The target was a glycosyl transferase family 28 C-terminal domain-containing protein from the Terrabacteria group.

Target sequence (possibly a single domain): MILVLLGTQNNSFHRLLEEVEKNIKNKTIQEEVIVQAGYTKFESKNMKIIDLMSKEELAEYQDKASLIITHGGVGSIISSIEKGKKVIAVPRKHEYGEHVNNHQIQIIKDFTDKGYIIGIENVEDLHDAIIKSKTFEPIKYQPNNSKMLKIIENFIENI

Starting minibinder: MKKKIKKFLNLIQERFENEDPDALEAVRRRLEKYRKRKKISKKKRKELEFIGKEFLKKFGDIIE

Here is the predicted structure of the unmutated complex.
């Protein structure tokens, strides 16, 4: 199944779900589609729309997914690539009222340049990204946060 | 305490931007782990809640 992650931000990302629906209707997507919609209101007979997921539910869907399509939230990207999943990331943009700024564009570019994900800037490129995902071999993401964990633990214990 | 938290968050931001794309998620996960501990004092719980609030204020649009 394909999992779509819009995160928990209080802004709508309709454009992404519209593009996903187009790709279902044209048969580019033939798998079941499950959506973490967050605050995005979208009605479709072609997708299972779930407004909010528990942390446990999200992890279970991520484990089952053959492909994850996500907005540019760092949490959604990292939790997906840690599980070895193929990820297409699509930025929320300020000009469409989807985000307070355009930082997701650079976030997605950084992960893409490192070979971890397929980043696209425009929703219209989703079709080609889905096709590319079938042969995409992401670089294995290995978190190396031992230094960071020590810093966090020292800070918490010493305040 | 507010100055200490600001310095910490700035350090985390620098690591995220320069070295470690995992830095923000690592902080988020570790704060949640400490918050879930049953044996923390009322004072420490308040401090962790404040740190978590400031973390999300600074990084929520990036991480969520």
């Amino acid at each position: 199944m394909i999992l779509v992650l819009l995160g928990t931000q209080n802004n709508s990302f309709h454009r992404l779900l519209e593009e996903v629906e187009k790709n279902i209707k044209n048969k580019t997507i033939q798998e079941e589609v499950i959506v973490q919609a967050g605050y995005t209101k979208f009605e479709s007979k072609n997708m299972k729309i779930i407004d909010l997921m528990s942390k446990e539910e999200l992890a279970e869907y991520q484990d089952k997914a053959s492909l994850i399509i996500t907005h540019g939230g760092v949490g959604s990207i990292i939790s997906s690539i840690e599980k070895g999943k193929k990820v297409i990331a699509v930025p929320r943009k300020h000009e469409y009222g989807e985000h307070v700024n355009n930082h997701q564009i650079q976030i997605i570019k950084d992960f893409t340049d490192k070979g971890y994900i397929i980043g696209i800037e425009n929703v219209e490129d989703l079709h080609d990204a889905i096709i590319k995902s079938k042969t995409f071999e992401p670089i294995k993401y290995q978190p190396n946060n031992s230094k960071m964990l020590k810093i966090i633990e020292n800070f918490i214990e010493n305040i | 305490m507010k100055k200490k938290i600001k310095k910490f968050l700035n350090l985390i931001q620098e690591r995220f931007e320069n070295e470690d794309p995992d830095a923000l998620e690592a902080v988020r996960r570790r704060l949640e782990k400490y918050r879930k501990r049953k044996k923390i004092s009322k004072k420490k719980r308040k401090e962790l809640e404040f740190i978590g609030k400031e973390f999300l204020k600074k990084f929520g649009d990036i991480i969520e």

Nothing was tested in the laboratory, so all structures and binding outcomes are computed predictions.

## Variant 1: D20N

Binder D20, in the loop after helix 1, grazed target N144 and M148. Replacing it with asparagine left predicted affinity essentially unchanged. N20 hydrogen-bonded to target K114, but the negative charge seemed to matter little at this stage. The starting sequence remained the working design.

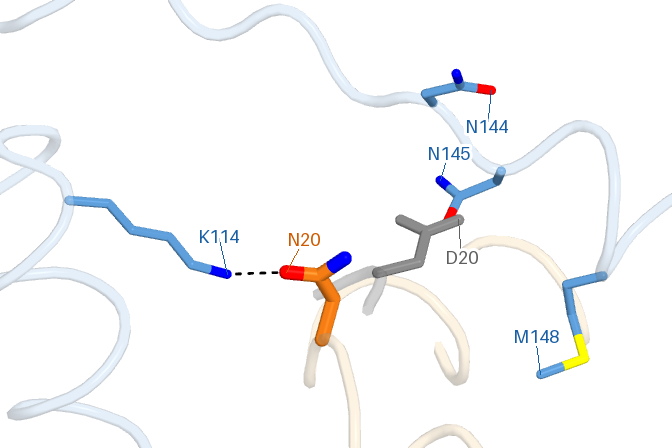
D20N near target K114, N144, N145 and M148, with the old side chain gray, the new one orange and target residues blue. Dashes in these pictures mark polar contacts in a single prediction; the discussion ignores those that don't recur across predictions.

## Variant 2: K4F and R15V

Both edits fell in binder helix 1, where K4 brushed target F155 and N158, and R15 rested against M148. The pair was expected neither to help nor to hurt and was dropped. F4 only skimmed target F155 and V15 still met M148, so the added hydrophobicity apparently found little new surface.

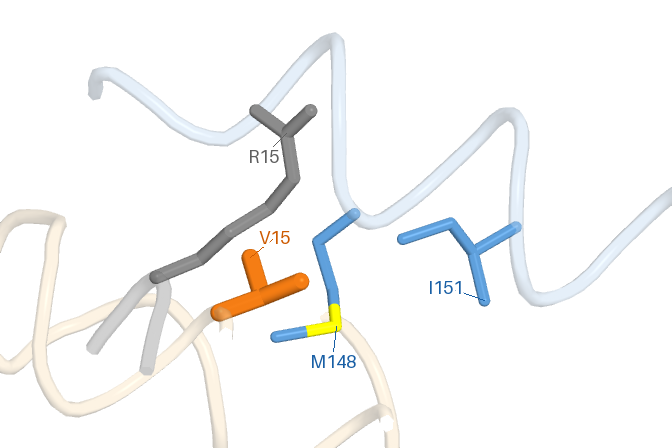
R15V beside target M148 and I151.

## Variant 3: I62H

Binder I62, at the end of helix 3, lay against target V74 and shared a backbone hydrogen bond with it. With histidine there, predicted affinity decreased, and the edit was discarded. H62 kept the backbone bond, but its side chain left V74 for target H103. A polar ring probably suited this site less than an aliphatic group.

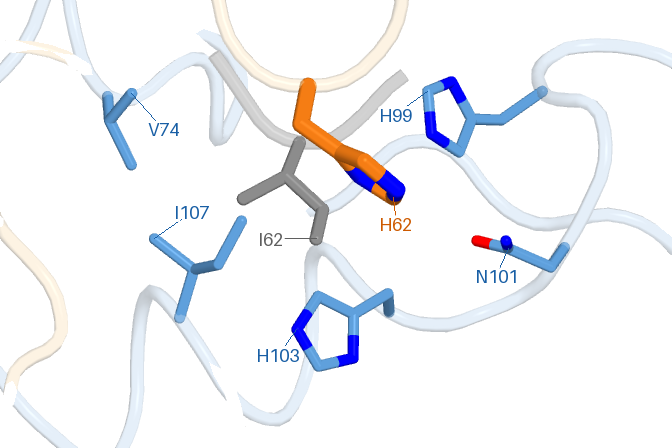
I62H among target V74, H99, N101, H103 and I107.

## Variant 4: P21I

Binder P21, in the loop before helix 2, contacted target F111. The change to isoleucine was expected to help, and this variant became the working design. I21 kept F111 and also reached target K114 and Y116. Its branched side chain likely covered more of the nonpolar surface formed by the aromatic rings and the lysine's carbon chain.

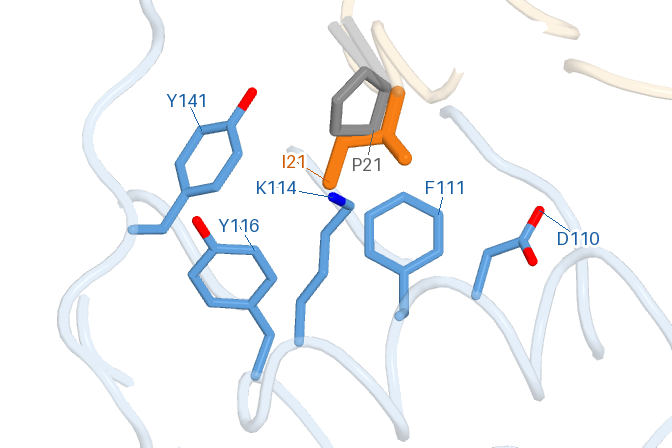
P21I with target D110, F111, K114, Y116 and Y141.

## Variant 5: I21Q

Glutamine next replaced binder I21, which sat against target F111, K114 and Y116. Predicted affinity decreased, so isoleucine stayed. Q21 held on to F111 and hydrogen-bonded to target D110 but gave up K114 and Y116, and binder E19 lost its salt bridge to K114. The polar bond evidently did not repay the lost packing.

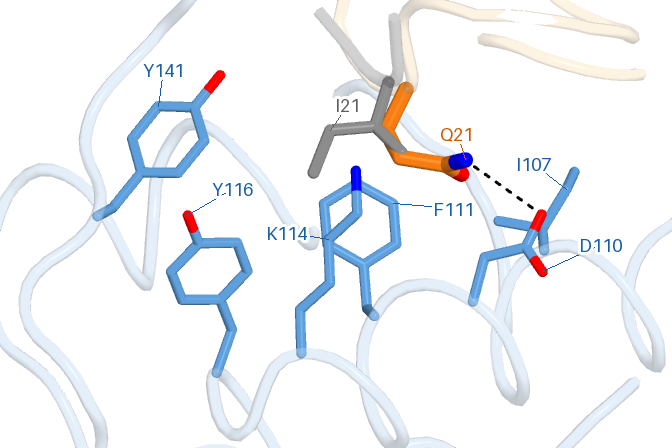
I21Q with target I107, D110, F111, K114, Y116 and Y141.

## Variant 6: V27L and E47R

Binder V27, in helix 2, touched target I152, while E47, in helix 3, was in marginal contact with the target's last residue, I159. Together the edits increased predicted affinity, and both entered the working design.

L27 remained against I152, and R47 settled against I159. Binder I12 also gained contact with I152, while binder D20 and K44 formed hydrogen bonds to target N145 and the E157 backbone, respectively. A closer fit along the target's C-terminal helix may explain the gain, but neither edit was tested alone.

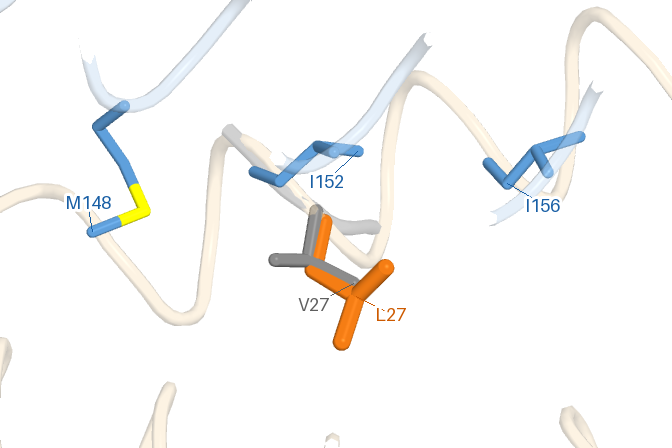
V27L facing target M148, I152 and I156.

## Variant 7: F8V

Binder F8, in helix 1, lay across target I152 and F155. Valine in its place was expected to hurt considerably and was not kept. V8 reached F155 but not I152, and the hydrogen bond from binder D20 to target N145 disappeared. The shorter side chain probably left this hydrophobic patch underfilled.

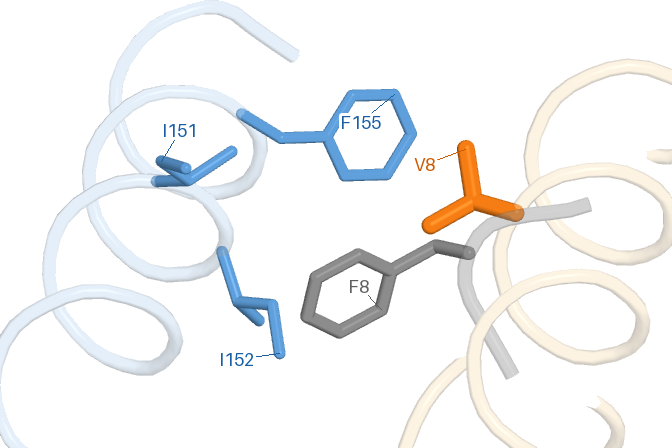
F8V opposite target I151, I152 and F155.

## Variant 8: M1F and D61P

Binder M1, at the N-terminus, touched target I159. Binder D61, in helix 3, contacted target V100 and hydrogen-bonded to N101 and, through its backbone, to Q9 and H99. Predicted affinity decreased sharply for the pair, which was set aside.

F1 made only glancing contact with I159, and P61 lost the N101 bond while keeping the other contacts. Binder D20, R47 and I62 also parted from target N145, I159 and V74, respectively. This variant could not show which edit was responsible.

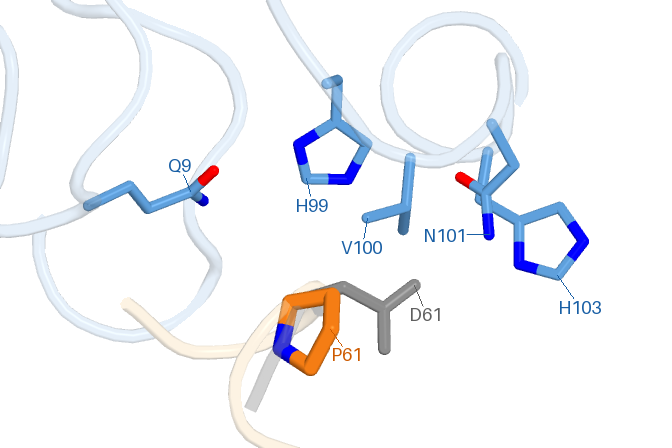
D61P near target Q9, H99, V100, N101 and H103.

## Variant 9: F8W

Tryptophan was substituted for binder F8, over target I152 and F155. A large decrease in predicted affinity followed, and phenylalanine was retained. W8 still touched both residues, so its own contacts did not explain the result. Binder I12 lost target I152 and binder D20 lost its bond to N145, suggesting that the bulkier ring disturbed the surrounding fit.

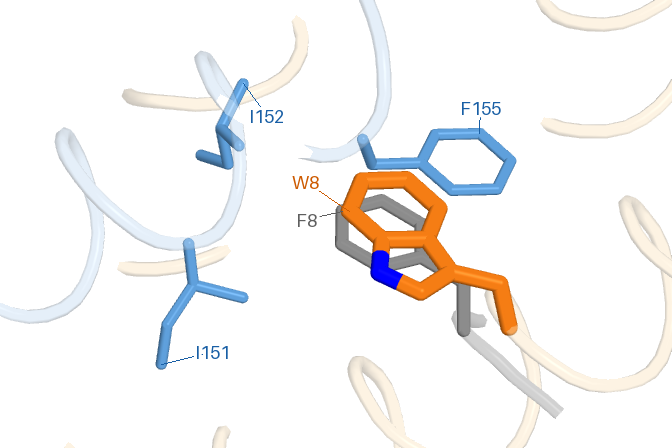
F8W opposite target I151, I152 and F155.

## Variant 10: F8S

Binder F8, with its contacts to target I152 and F155, was changed to serine. This edit was expected to hurt badly, leaving the working design as it was. S8 met only F155, and the bond between binder D20 and target N145 was again absent. Since smaller and larger residues had both fared poorly, the site appeared to need phenylalanine's particular size and shape.

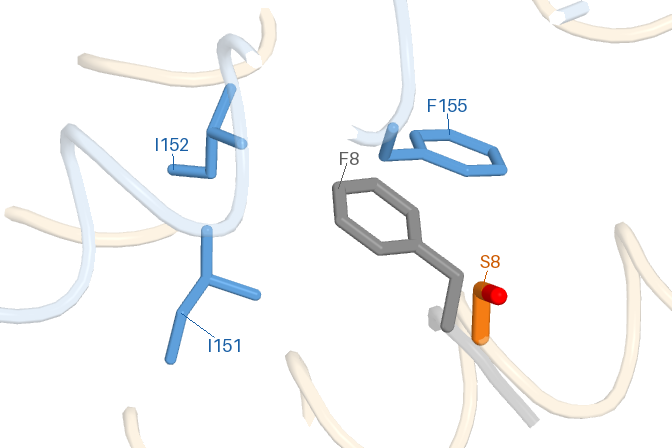
F8S opposite target I151, I152 and F155.

## Variant 11: D61P

Proline alone replaced binder D61, which engaged target Q9, H99, V100 and N101. Predicted affinity held roughly steady, and the edit was not adopted. P61 made only faint contact with Q9, H99 and V100, so the aspartate's interactions seemed dispensable. The loss in variant 8 therefore probably arose from M1F or from the combination.

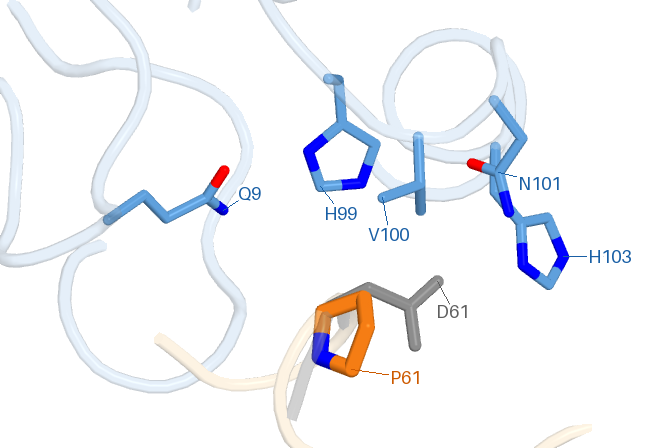
D61P as a single edit, near target Q9, H99, V100, N101 and H103.

## Variant 12: E32D and E64D

Binder E32, in helix 2, formed a salt bridge with target K55. The binder's last residue, E64, touched target Q9 and hydrogen-bonded through its backbone to H71. Shortening both made little difference to predicted affinity, so the glutamates stayed.

D32 had no lasting target contact, whereas D64 nestled against target G7, Q9 and H71 and hydrogen-bonded to T8, Q9 and S76. Binder D61 lost target V100 and N101, and binder I62 lost its packing against V74. The gains and losses may have cancelled.

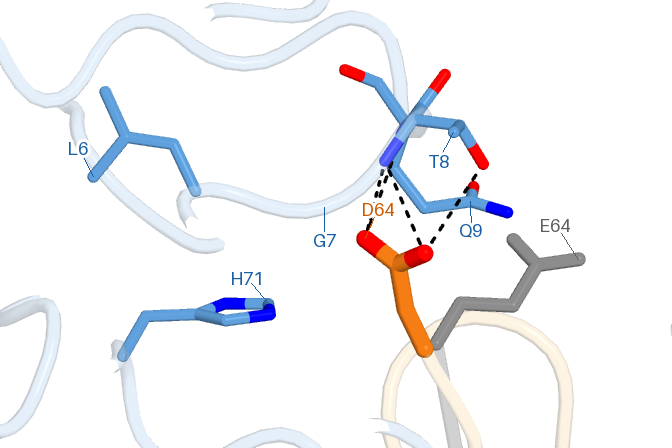
E64D beside target L6, G7, T8, Q9 and H71.

## Variant 13: R15Y

Binder R15, in helix 1, rested against target M148. Tyrosine at this position increased predicted affinity and was carried into the working design. Y15 spanned both M148 and I151, binder F8 and L11 gained contact with I151, and binder E19 regained its salt bridge to target K114. The broad ring likely covered nonpolar surface that neither arginine nor the valine of variant 2 had covered.

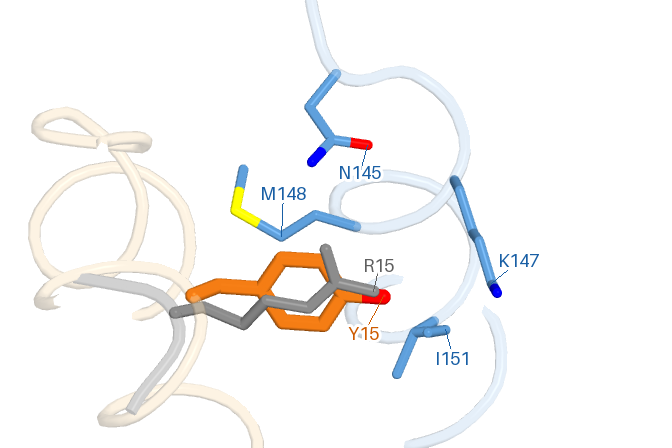
R15Y with target N145, K147, M148 and I151.

## Variant 14: R37Y

Binder R37, in the loop after helix 2, formed a salt bridge with target E157. Exchanging it for tyrosine had no appreciable predicted effect, and arginine was kept. Y37 found no stable partner on the target. The salt bridge probably contributed little, as is common for ion pairs exposed to water.

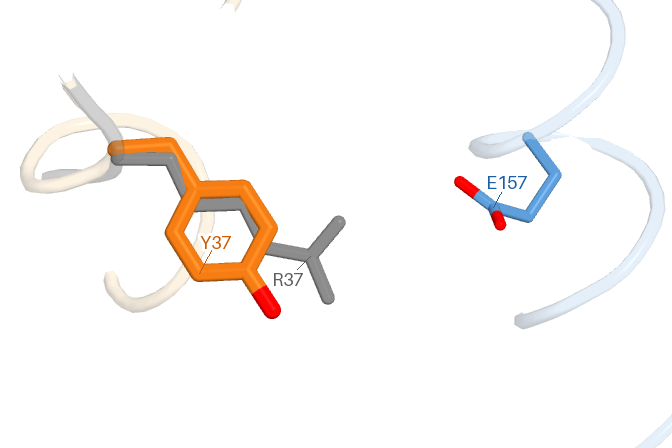
R37Y near target E157.

## Variant 15: K44M

Binder K44, in helix 3, lay against target I159 and hydrogen-bonded to the backbone of I156, E157 and I159. Methionine was expected to hurt and was not taken forward. M44 touched I156 and E157 but made none of those bonds. Lysine's positive amine had likely capped the free carbonyls at the end of the target helix, which methionine cannot do.

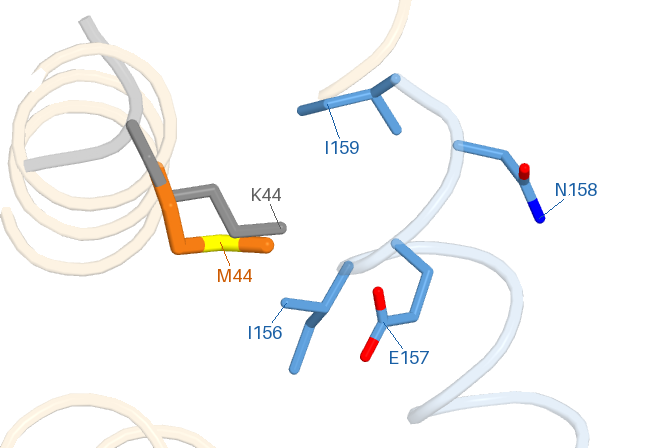
K44M at target I156, E157, N158 and I159.

## Variant 16: R29D

The edit reversed the charge of binder R29, a helix 2 residue that formed a salt bridge with target E82. Predicted affinity decreased, and the working design kept arginine. D29 paired with target K55 instead. The new bridge apparently did not make up for the old one, perhaps because it left an acid near E82.

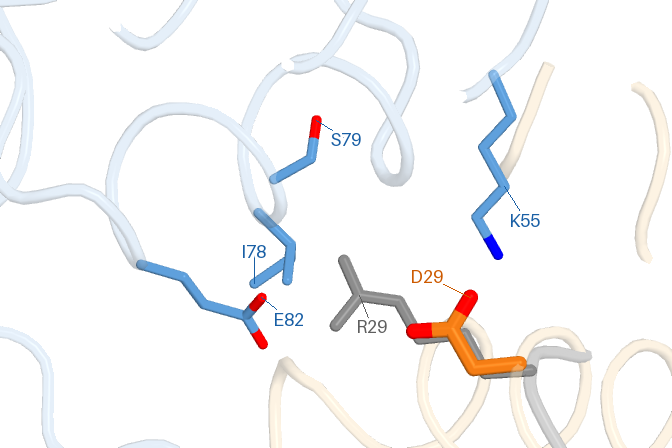
R29D among target K55, I78, S79 and E82.

## Variant 17: E25V

Binder E25, in helix 2, leaned against target I78. Valine gave about the same predicted affinity and was not retained. V25 touched both I78 and V74, but binder I63 lost contact with V74, so one nonpolar contact may simply have replaced another.

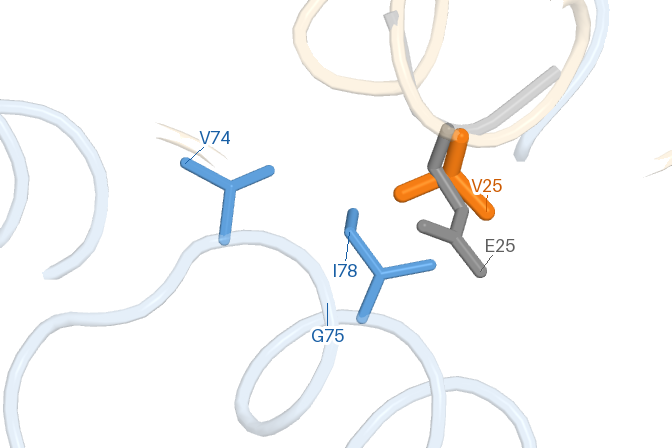
E25V beside target V74, G75 and I78.

## Variant 18: E19G

Binder E19, in the loop after helix 1, formed a salt bridge with target K114. With glycine, predicted affinity hardly moved, and the edit was left out. G19 scarcely reached K114, which suggested that this ion pair also added little.

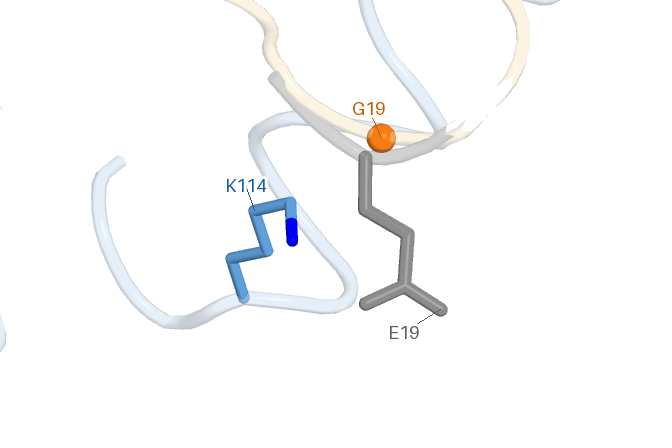
E19G near target K114.

## Final design

The best design was variant 13, which carried R15Y, P21I, V27L and E47R. Its predicted affinity was far higher than that of the starting binder, and its interface was modelled with confidence.

Final sequence: MKKKIKKFLNLIQEYFENEDIDALEALRRRLEKYRKRKKISKKKRKRLEFIGKEFLKKFGDIIE

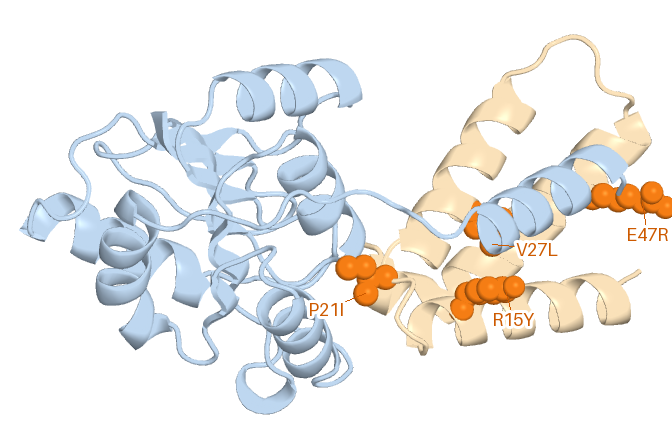
The final complex, with the target pale blue, the binder pale orange and the side chains that differ from the start as orange spheres.

## What the predictions favored

The predictions favored close-fitting hydrophobic coverage of the target's C-terminal helix, at M148, I151, I152, F155 and I156. This called for phenylalanine at binder position 8 and benefited from tyrosine at 15, with binder L11, I12, L27 and L31 completing the surface. Leucine at 27 and arginine at 47 were favored as a pair. Target F111, K114 and Y116 were best met by a branched nonpolar residue at binder position 21, and target V74 by an aliphatic one at 62.

The polar interactions that appeared most important were those of binder K44 with the backbone at the target's C-terminus and binder R29 with target E82. Binder E19, E25, R37 and D61 each tolerated the substitution tried alone. The predictions argued against smaller or bulkier residues at binder position 8, polar ones at 21 or 62, an acid at 29, loss of the amine at 44, and M1F combined with D61P.